Changing a minibinder for the enamine deaminase RidA, one step at a time

The target is the enamine deaminase RidA from Acinetobacter, a member of the YjgF/YER057c/UK114 family that clears away reactive enamine intermediates.

Target sequence: MLNHTKSLIQIENPKTLYDPTQYAYSHMTRIRLKDVEEIIHIAGQGGEHLSGHMPFSFEQQCDGVFYNIQQALNIAQLDWANIAKMTILVVEHDRQKHLKLIACMRHYFQQNRFPACTLIPVQSLALPNMLIEIDATAYRFTPH

Starting binder, the first template: MKKLTEDELIAKVKELAELAKSGKGNRPVTKSDLEAEISFMIMIHAGPNPAEAESLAKKYLKKV

Backbone model:
């Protein structure tokens, strides 16, 4: 069995910028194109159950978003270390929502190896009662 | 995420039930919505299939 999930993403957090790991992101992720077999774009995931149920709290929706990204990674036979970039959309963002998001990021991204991220406060999202949406770009690397 | 114990799951069920009663979520909550949310929480934190999670949601909700 070939291991296509090994990540060659280079995390770069230059000392001339503040330490981004306190907020669970990295300043730069570098991927050398010669190492890449596939680029996988994961469309924005909300916190909904596959039945369509949208949890009523931000905490539950946030847990659901990460659960749903995990399902997409499983289909692609990749893991969290293969994600280089995320865009995070949060309705009525505040500090408590940010702290919850940071906790989720720390749980799924090991050893402070976070993707490059942008968090964007928004007025609303595409689905009724949706409070958070996260997309991601992942990379499959050529076997060594 | 680490899998939660039964006692930890029941504690989360109590939290969700109280949130649903308080109206501090972002919308009104029916009993069916609460059961679905508890079922999804159980799937996320304990890993059973959907049918097992639904059964556990109803069981644990009776305890709170």
């Amino acid at each position: 069995m070939l291991n296509h999930t090994k990540s060659l993403i280079q995390i770069e957090n230059p000392k001339t910028l503040y330490d981004p790991t306190q907020y669970a992101y990295s300043h730069m992720t570098r991927i050398r194109l010669k190492d890449v077999e596939e680029i996988i774009h994961i469309a924005g995931q909300g916190g909904e159950h596959l039945s369509g149920h949208m949890p009523f709290s931000f905490e539950q929706q946030c847990d659901g978003v990460f659960y749903n990204i995990q399902q997409a990674l499983n289909i692609a036979q990749l893991d969290w270390a293969n994600i280089a970039k995320m865009t995070i959309l949060v309705v009525e963002h505040d500090r408590q929502k940010h702290l919850k998001l940071i906790a989720c990021m720390r749980h799924y991204f090991q050893q402070n190896r976070f993707p490059a991220c942008t968090l964007i406060p928004v007025q609303s999202l595409a689905l009724p009662n949706m409070l958070i949406e996260i997309d991601a770009t992942a990379y499959r690397f050529t076997p060594h | 995420m680490k899998k939660l114990t039964e006692d930890e799951l029941i504690a989360k069920v109590k939290e969700l039930a109280e949130l649903a009663k308080s109206g501090k979520g972002n919308r009104p909550v029916t009993k069916s919505d609460l059961e679905a949310e508890i079922s999804f929480m159980i799937m996320i934190h304990a890993g059973p299939n959907p049918a097992e999670a639904e059964s556990l949601a109803k069981k644990y909700l009776k305890k709170v």

All the structures and binding outcomes described here were computed by models; none was measured in a laboratory.

1. Problem: Binder residue I44 sits in helix 2, where its greasy side chain packs on the target's D63 and Y67. The first mutant carries I44Y, which swaps a compact aliphatic residue for a larger aromatic one with a hydroxyl group. Does tyrosine suit this spot next to the target's own tyrosine? Solution: The mutant is less likely to bind, by the model, and the template stays as it was. The model does not settle on a trustworthy placement for Y44, so its new contacts can't be read. A likely reason is size: tyrosine may need more room than isoleucine had between D63 and Y67.

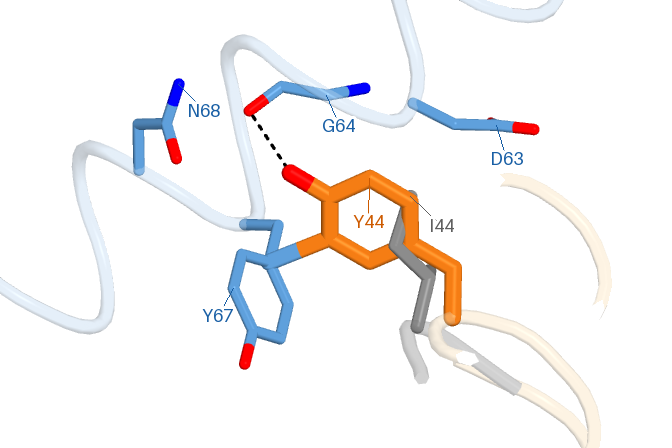
I44Y in close-up, with the old side chain in gray, the new one in orange and the target's D63, G64, Y67 and N68 in blue. Only one of the repeated predictions is pictured each time, with dashes for its possible hydrogen bonds; the text follows the consensus of the predictions, so the two can differ.

2. Problem: L16 lies in helix 1 of the binder and rests against the target's Q60. The change is L16K, which trades a hydrophobic side chain for a long, positively charged one. Can a lysine take over beside a polar glutamine? Solution: The mutant is predicted to bind worse than the template, which is kept. No reliable position emerges for K16, so the contacts alone don't explain the result. One plausible reading is that lysine gives up leucine's greasy surface and brings a charge that Q60, being neutral, cannot balance.

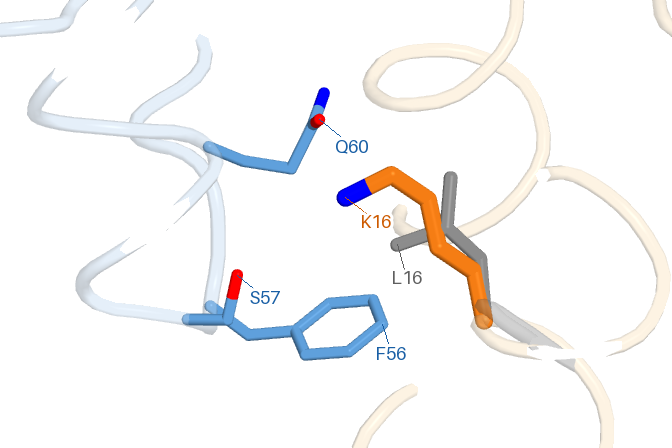
L16K laid onto the earlier design's pose, with the target's F56, S57 and Q60.

3. Problem: F40, in helix 2, has the broadest reach of any binder side chain in this interface, packing on the target's E48, H49, P55, G64 and Y67. The mutant carries F40K. The target's E48 is negatively charged and could attract a lysine, but the aromatic ring is gone. Which matters more? Solution: Predicted affinity is lower, and F40 stays in the template. The model offers no dependable placement for K40, so there is no sign that it pairs with E48. The likely cost is the aromatic, hydrophobic surface that phenylalanine laid against P55 and Y67.

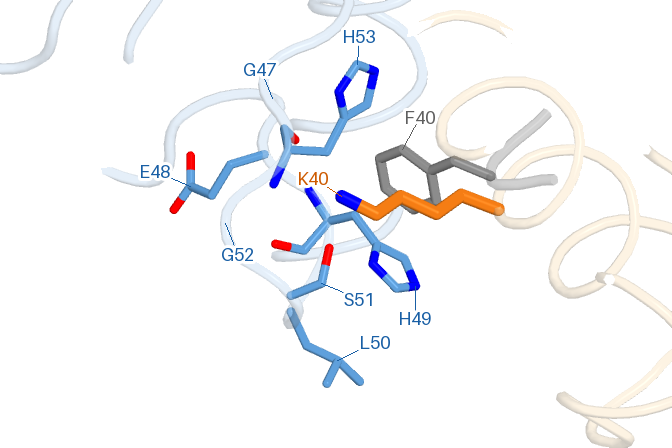
F40K laid onto the earlier design's pose, with the target's G47, E48, H49, L50, S51, G52 and H53.

4. Problem: E37 is a helix 2 residue that packs on the target's H53, P55, F56 and Q60, while its side chain hydrogen-bonds to the backbone of F56. The change is E37D, which keeps the negative charge but shortens the side chain. Does the shorter acid still reach? Solution: It does, and the mutant is predicted to bind more tightly, so D37 enters the template. The D37 side chain keeps its hydrogen bond to the backbone of F56 and gains one to H53, still packing on P55 and F56. The binder's own backbone at this position now hydrogen-bonds to Q60, and elsewhere the N26 side chain bonds to the backbone of N129. The shorter acid probably suits this polar corner better, keeping its charge close to H53.

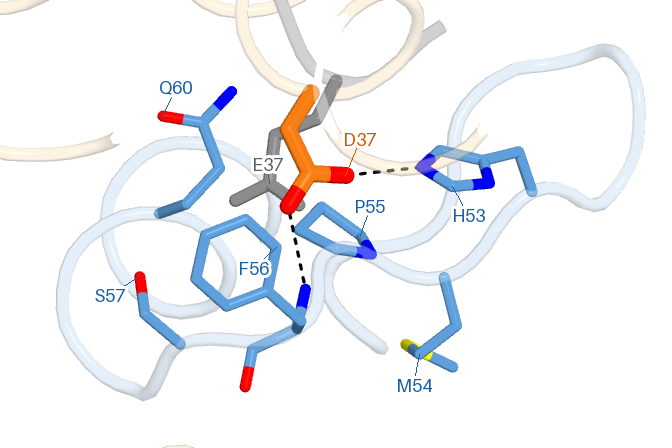
E37D in close-up, with the target's H53, M54, P55, F56, S57 and Q60.

5. Problem: The next mutant pairs two changes in helix 2, D37H and M43Q. D37 has the hydrogen bonds and packing just described, while M43 makes only light contact with the target's H49 and Y67. What happens when the acid becomes a histidine and the methionine becomes a polar amide? Solution: The pair is predicted to bind much more weakly, and both changes are dropped. Neither H37 nor Q43 gets a position the model trusts. Losing the negative charge that faced H53 is a reasonable suspect, but the changes came together, so the blame can't be assigned to either one.

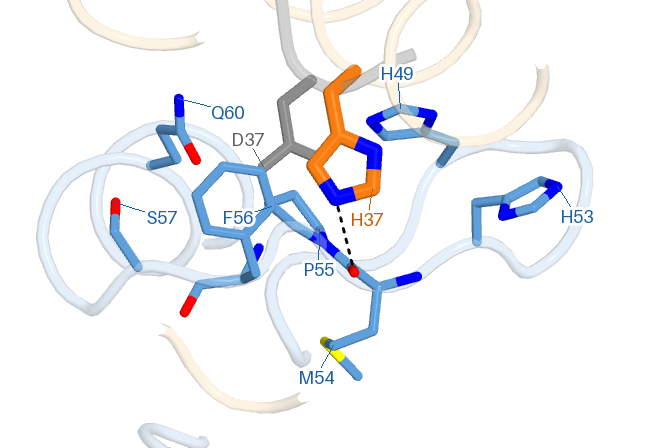
D37H in close-up, with the target's H49, H53, M54, P55, F56, S57 and Q60.

6. Problem: Two neighbors in the loop before helix 2 change at once, G25A and N26V. G25 only grazes the target's F56. N26 packs on L131, and its side chain hydrogen-bonds to the backbone of N129. Is it worth giving up that polar bond for two small hydrophobic residues? Solution: The mutant is more likely to bind, by the model, and both changes join the template. A25 now packs on F56. V26 packs on F56 and L131, and its backbone pairs by hydrogen bond with the backbone of F56. L16 also comes to rest on F56, although R27 loses a side-chain bond to the backbone of P55. Extra hydrophobic contact around F56 probably helps, with the credit shared between the two changes.

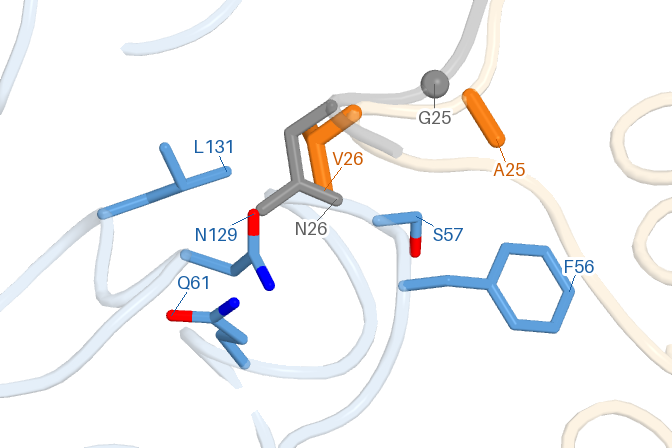
G25A/N26V in close-up, with the target's F56, S57, Q61, N129 and L131.

7. Problem: R27 sits in the same loop, where its side chain hydrogen-bonds to the backbone of the target's M54 and packs on F56 and N129. The mutant carries R27Y, replacing a long positive charge with an aromatic ring that can still form hydrogen bonds. Does the ring do the same job? Solution: Predicted affinity is much higher, and Y27 is carried forward. Y27 itself keeps every contact that R27 had, including the bond to the backbone of M54. The visible gain is next door, where V26 now also packs on S57 and N129. The change in contacts looks small for so large an effect, but an aromatic ring is plausibly a better partner for F56 than a charged chain.

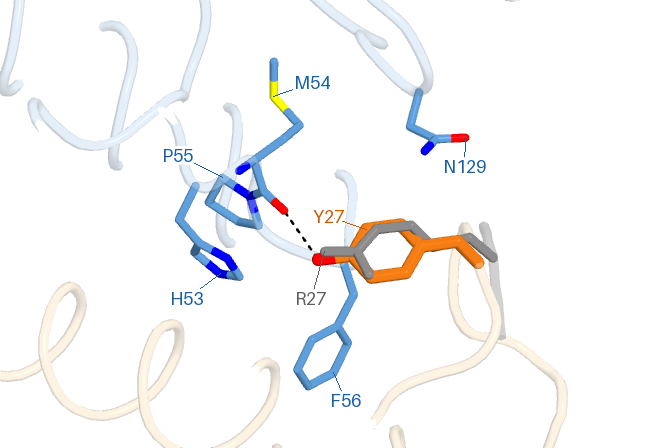
R27Y in close-up, with the target's H53, M54, P55, F56 and N129.

8. Problem: Three changes arrive together, L16F in helix 1, S32E in helix 2 and P50D in helix 3. L16 packs on the target's F56 and Q60, whereas S32 and P50 have no steady contact with the target. Can a larger hydrophobic residue and two new acids add anything? Solution: The mutant is predicted to bind better, and all three changes enter the template. F16 packs on the same F56 and Q60 as before, E32 still touches nothing steadily, and D50 forms a hydrogen bond to H49. M43 also settles against Y67. The new bond from D50 is the clearest gain, and an acid near a histidine makes chemical sense, but the trial can't say how much each change contributes.

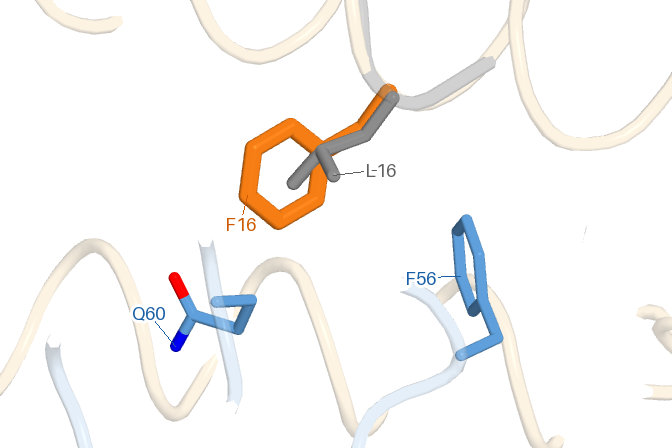
L16F in close-up, with the target's F56 and Q60.

9. Problem: Y27 now hydrogen-bonds through its side chain to the backbone of the target's M54 and packs on P55, F56 and N129. The change is Y27R, which restores the original arginine in a template that has since changed elsewhere. Does the position still care? Solution: It cares a great deal: the mutant is predicted to bind far worse, and Y27 stays. R27 keeps the bond to the backbone of M54 and the packing on F56 and N129, but the contact with P55 is gone, and V26 no longer packs on S57 or N129. As the hydrogen bond survives, the likely loss is the tyrosine's aromatic packing.

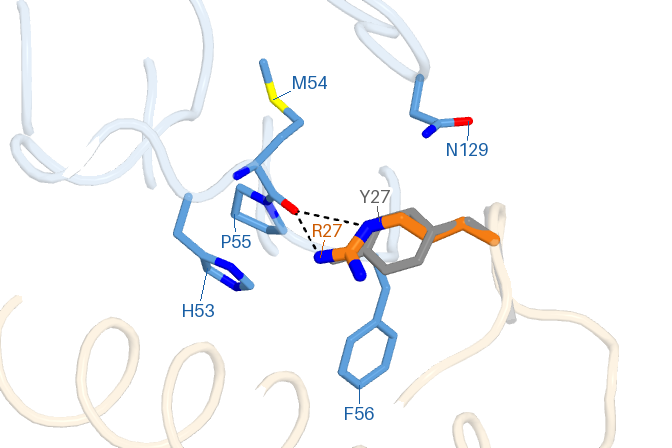
Y27R in close-up, with the target's H53, M54, P55, F56 and N129.

10. Problem: V26, in the loop, packs on the target's F56, S57, N129 and L131, and its backbone is hydrogen-bonded to that of F56. The mutant carries V26M, which stays hydrophobic but is longer and more flexible. Is greasiness enough here? Solution: Apparently not, since the mutant is much less likely to bind, by the model, and V26 is kept. M26 has no placement that can be relied on, so its contacts stay unknown. Because both residues are hydrophobic, the difference probably lies in shape, with valine's short, branched side chain the better fit.

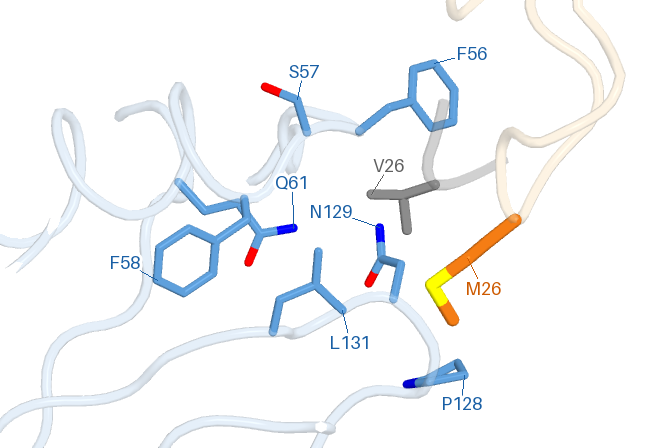
V26M in close-up, with the target's F56, S57, F58, Q61, P128, N129 and L131.

11. Problem: This mutant combines A25W in the loop with A36H and I44L in helix 2. A25 packs on the target's F56, A36 on H53, and I44 on D63 and Y67. Will a big aromatic, a histidine and a reshaped aliphatic residue find places in the same surface? Solution: The combination is predicted to bind much more weakly, so the template is unchanged. The model has no firm position for any of the three new side chains. Tryptophan and histidine are both far bulkier than the alanines they replace, and crowding is a fair guess, but nothing here separates the three changes.

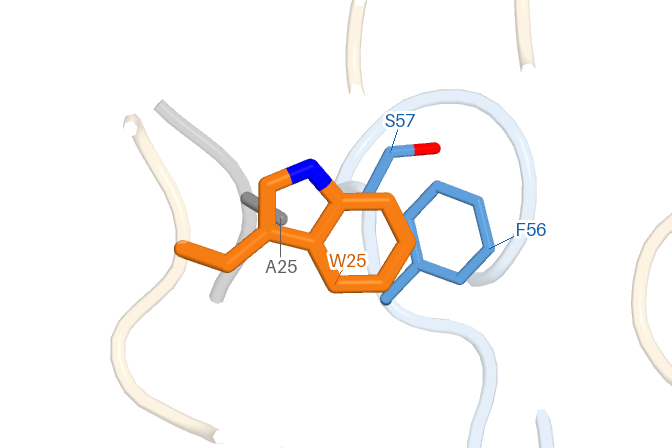
A25W laid onto the earlier design's pose, with the target's F56 and S57.

12. Problem: A20R in helix 1 is joined by Y27E in the loop. A20 packs on the target's F56, while Y27 bonds to the backbone of M54 and packs on P55, F56 and N129. What do two charged residues of opposite sign do around F56? Solution: Predicted affinity is far lower, and both changes are rejected. R20 finds no steady partner on the target, and E27 keeps only F56. The damage spreads: F16 and L19 come away from F56, and V26 loses its backbone pairing with F56, although the backbone of D37 gains a bond to Q60. Charge placed against a hydrophobic ring is the likely problem, but the two changes can't be told apart.

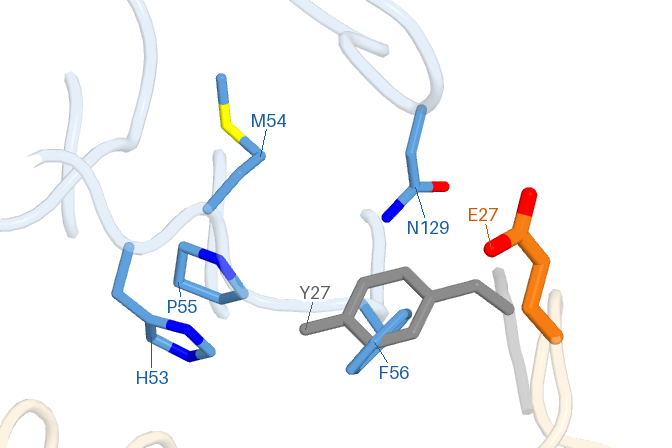
Y27E in close-up, with the target's H53, M54, P55, F56 and N129.

13. Problem: A25 is the small loop residue resting on the target's F56. Here A25R is tested alone, putting a long, positively charged side chain where there was only a methyl group. Could it reach past F56 to something useful? Solution: The mutant is predicted to bind far worse, and A25 remains. No believable position for R25 comes out of the model, so the lost or gained contacts can't be listed. Arginine is both large and charged, and either trait could explain the poor match with the space beside F56.

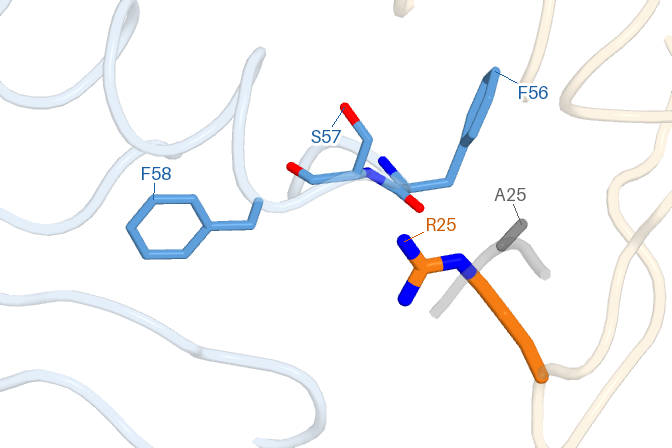
A25R laid onto the earlier design's pose, with the target's F56, S57 and F58.

14. Problem: L19 in helix 1 packs on the target's F56 and S57. The change is L19F, which keeps the residue hydrophobic while making it larger and aromatic. Does a ring facing F56 improve on leucine? Solution: The mutant is less likely to bind, by the model, and L19 stays in the template. F19 still packs on both F56 and S57, so the direct contacts are preserved. What disappears is the packing of V26 on S57. The bulkier ring may disturb its surroundings, but the contacts give only a partial explanation.

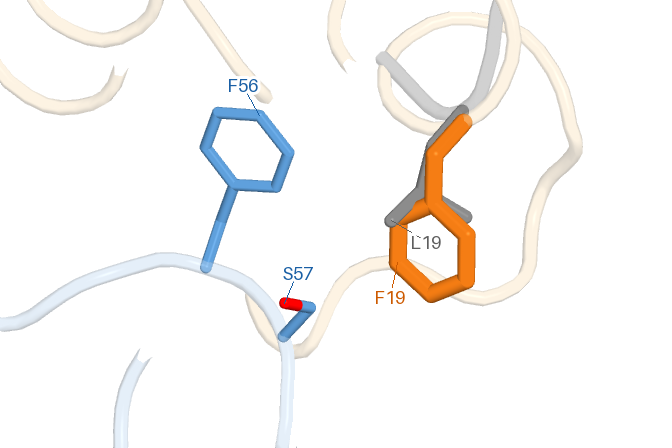
L19F in close-up, with the target's F56 and S57.

15. Problem: D33, in helix 2, packs on the target's H53. The mutant carries D33E, which retains the negative charge on a slightly longer side chain. Is the charge all that counts? Solution: The small change has a large effect: the mutant is predicted to bind much more weakly, and D33 is kept. E33 still packs on H53, and the only contact lost is that of V26 with S57. That is too little to account for the drop. With the charge unchanged, side-chain length is the obvious remaining difference.

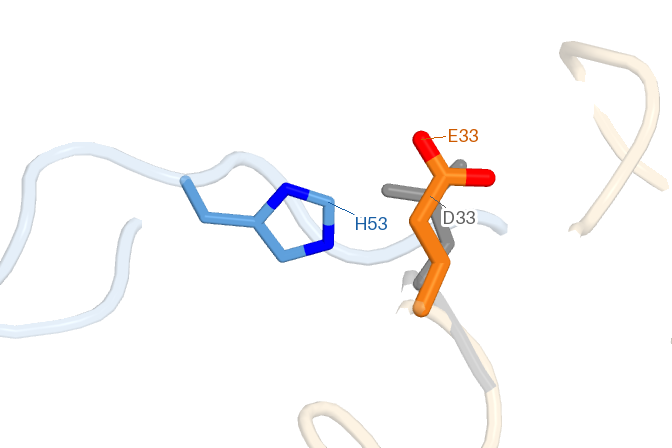
D33E in close-up, with the target's H53.

16. Problem: The same residue, D33, is now changed by D33N, which keeps nearly the same size and shape but removes the charge. Since D33 packs on the target's H53, can a neutral amide stand in? Solution: Predicted affinity is again far lower, and the template keeps its aspartate. N33 merely skims H53, and V26 loses its packing on S57, even though the Y27 side chain gains a hydrogen bond to the backbone of F56. Losing a negative charge beside a histidine may be part of the cost. With the glutamate result, this suggests that both charge and length matter here.

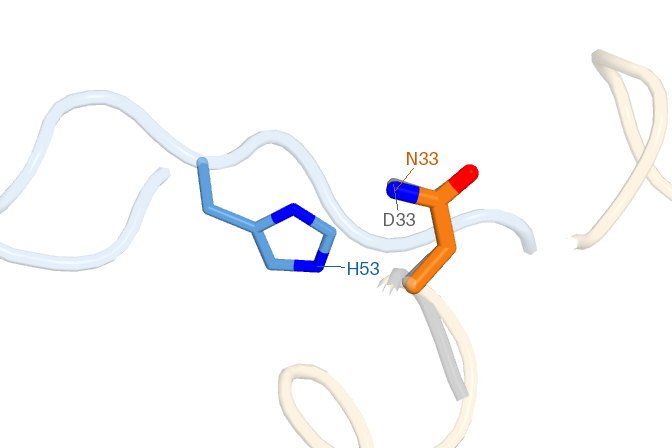
D33N in close-up, with the target's H53.

17. Problem: Three changes come together, V26K in the loop with L34A and A36V in helix 2. V26 packs on the target's F56, S57, N129 and L131 and pairs with the backbone of F56, L34 packs on F56, and A36 on H53. Can the interface absorb a charge, a trimmed side chain and an enlarged one? Solution: The mutant is much less likely to bind, by the model, and none of the changes is kept. All three new residues lack a position worth trusting. A charged lysine is a poor chemical match for the hydrophobic surroundings of V26, but L34A also removes greasy surface, so the cause remains shared.

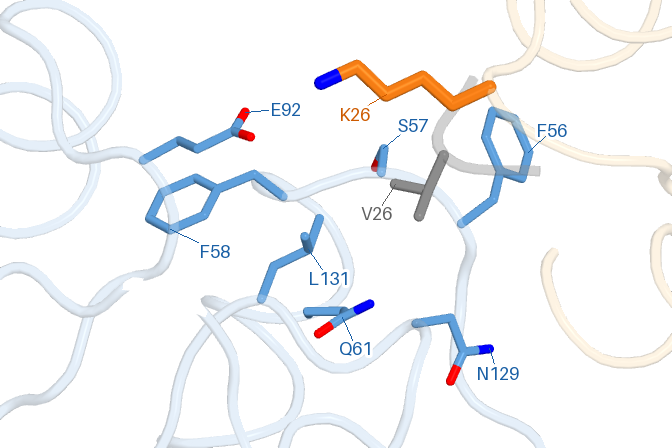
V26K in close-up, with the target's F56, S57, F58, Q61, E92, N129 and L131.

18. Problem: V26A in the loop is combined with F40I in helix 2. V26 has the contacts described above, and F40 covers the target's E48, H49, P55, G64 and Y67. Both replacements are hydrophobic but smaller. Is a slimmer version of the same chemistry good enough? Solution: The pair is predicted to bind far worse, and the template stands. Neither A26 nor I40 is placed with any certainty. Each change removes hydrophobic surface, and F40I also removes an aromatic ring, so a loss of packing is the simplest inference, though not one that can be pinned on either position.

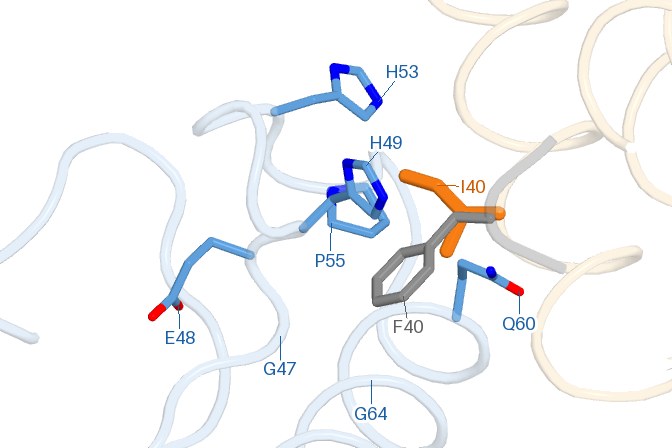
F40I in close-up, with the target's G47, E48, H49, H53, P55, Q60 and G64.

19. Problem: V26T in the loop is paired with D37N in helix 2. Threonine has almost the shape of valine but adds a hydroxyl group, and asparagine resembles aspartate without the charge. V26 packs on the target's F56, S57, N129 and L131, while the D37 side chain hydrogen-bonds to H53 and to the backbone of F56. Do near look-alikes pass? Solution: They don't, as the mutant is predicted to bind much more weakly, and both changes are discarded. T26 and N37 have no settled positions in the model. Shape is nearly conserved at both sites, so altered polarity and charge are the likely culprits, in unknown proportion.

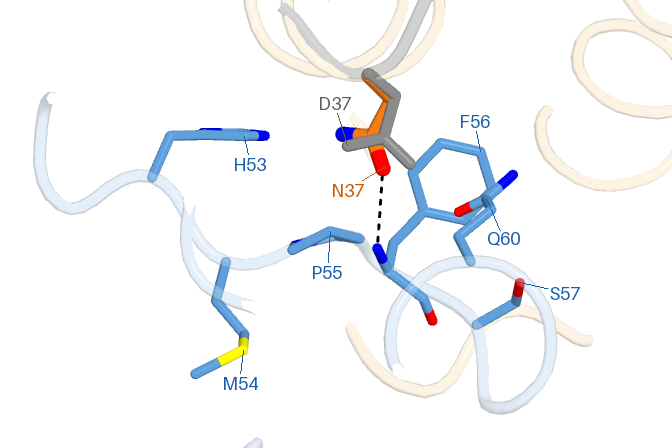
D37N in close-up, with the target's H53, M54, P55, F56, S57 and Q60.

The best design is therefore the template that emerged from L16F/S32E/P50D, which also carries G25A, N26V, R27Y and E37D. It is predicted to bind far better than the starting binder, and the model is confident about its interface.

Final binder: MKKLTEDELIAKVKEFAELAKSGKAVYPVTKEDLEADISFMIMIHAGPNDAEAESLAKKYLKKV

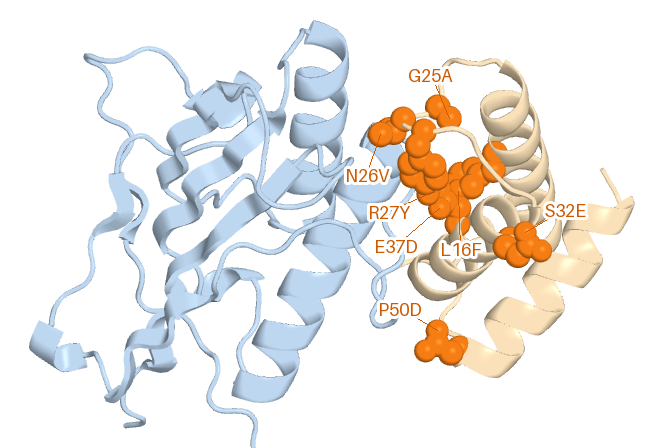
The whole final complex, with the target in pale blue, the binder in pale orange and the side chains that differ from the start as orange spheres.

What this target wants from a binder

The predictions favor a binder that surrounds the target's F56 with hydrophobic side chains of the right size. In the final design, F16, L19, A20, A25, V26, Y27, V29 and L34 all pack on it. Position 25 seems to want something small: alanine came in with a winning pair, arginine alone is predicted to be far worse, and tryptophan failed in a group. Position 26 favors valine. Methionine fails there on its own, while lysine, alanine and threonine fail only in combinations, so their share of the blame is uncertain. At position 19, leucine is preferred to phenylalanine. At position 16, lysine is disfavored, and phenylalanine is supported only as part of a triple change.

Position 27 gives the clearest lesson. Tyrosine is strongly favored over arginine in both directions of the swap, even though either side chain can hydrogen-bond to the backbone of M54. Glutamate also did badly there, though alongside A20R.

Around the target's H53, the predictions favor short acids. Aspartate at 37 beats glutamate, and its replacement by histidine or asparagine failed in pairs. Aspartate at 33 is preferred to both glutamate and asparagine, each tested alone. D50, which bonds to H49, may extend the same idea, but it arrived with two other changes.

On the far side of helix 2, F40 should stay large and aromatic: lysine is predicted to be worse, and isoleucine failed alongside V26A. I44, against D63 and Y67, is preferred to tyrosine, and leucine there failed only within a group. M1, on H107 and Y108, and H45, bonded to D63, also belong to the final interface, but neither was varied.

What to avoid, on these predictions, is charge pressed against F56, bulk at position 25, and the assumption that a similar residue will do. Several of the largest predicted losses come from modest swaps, and in some of them the visible contacts barely change.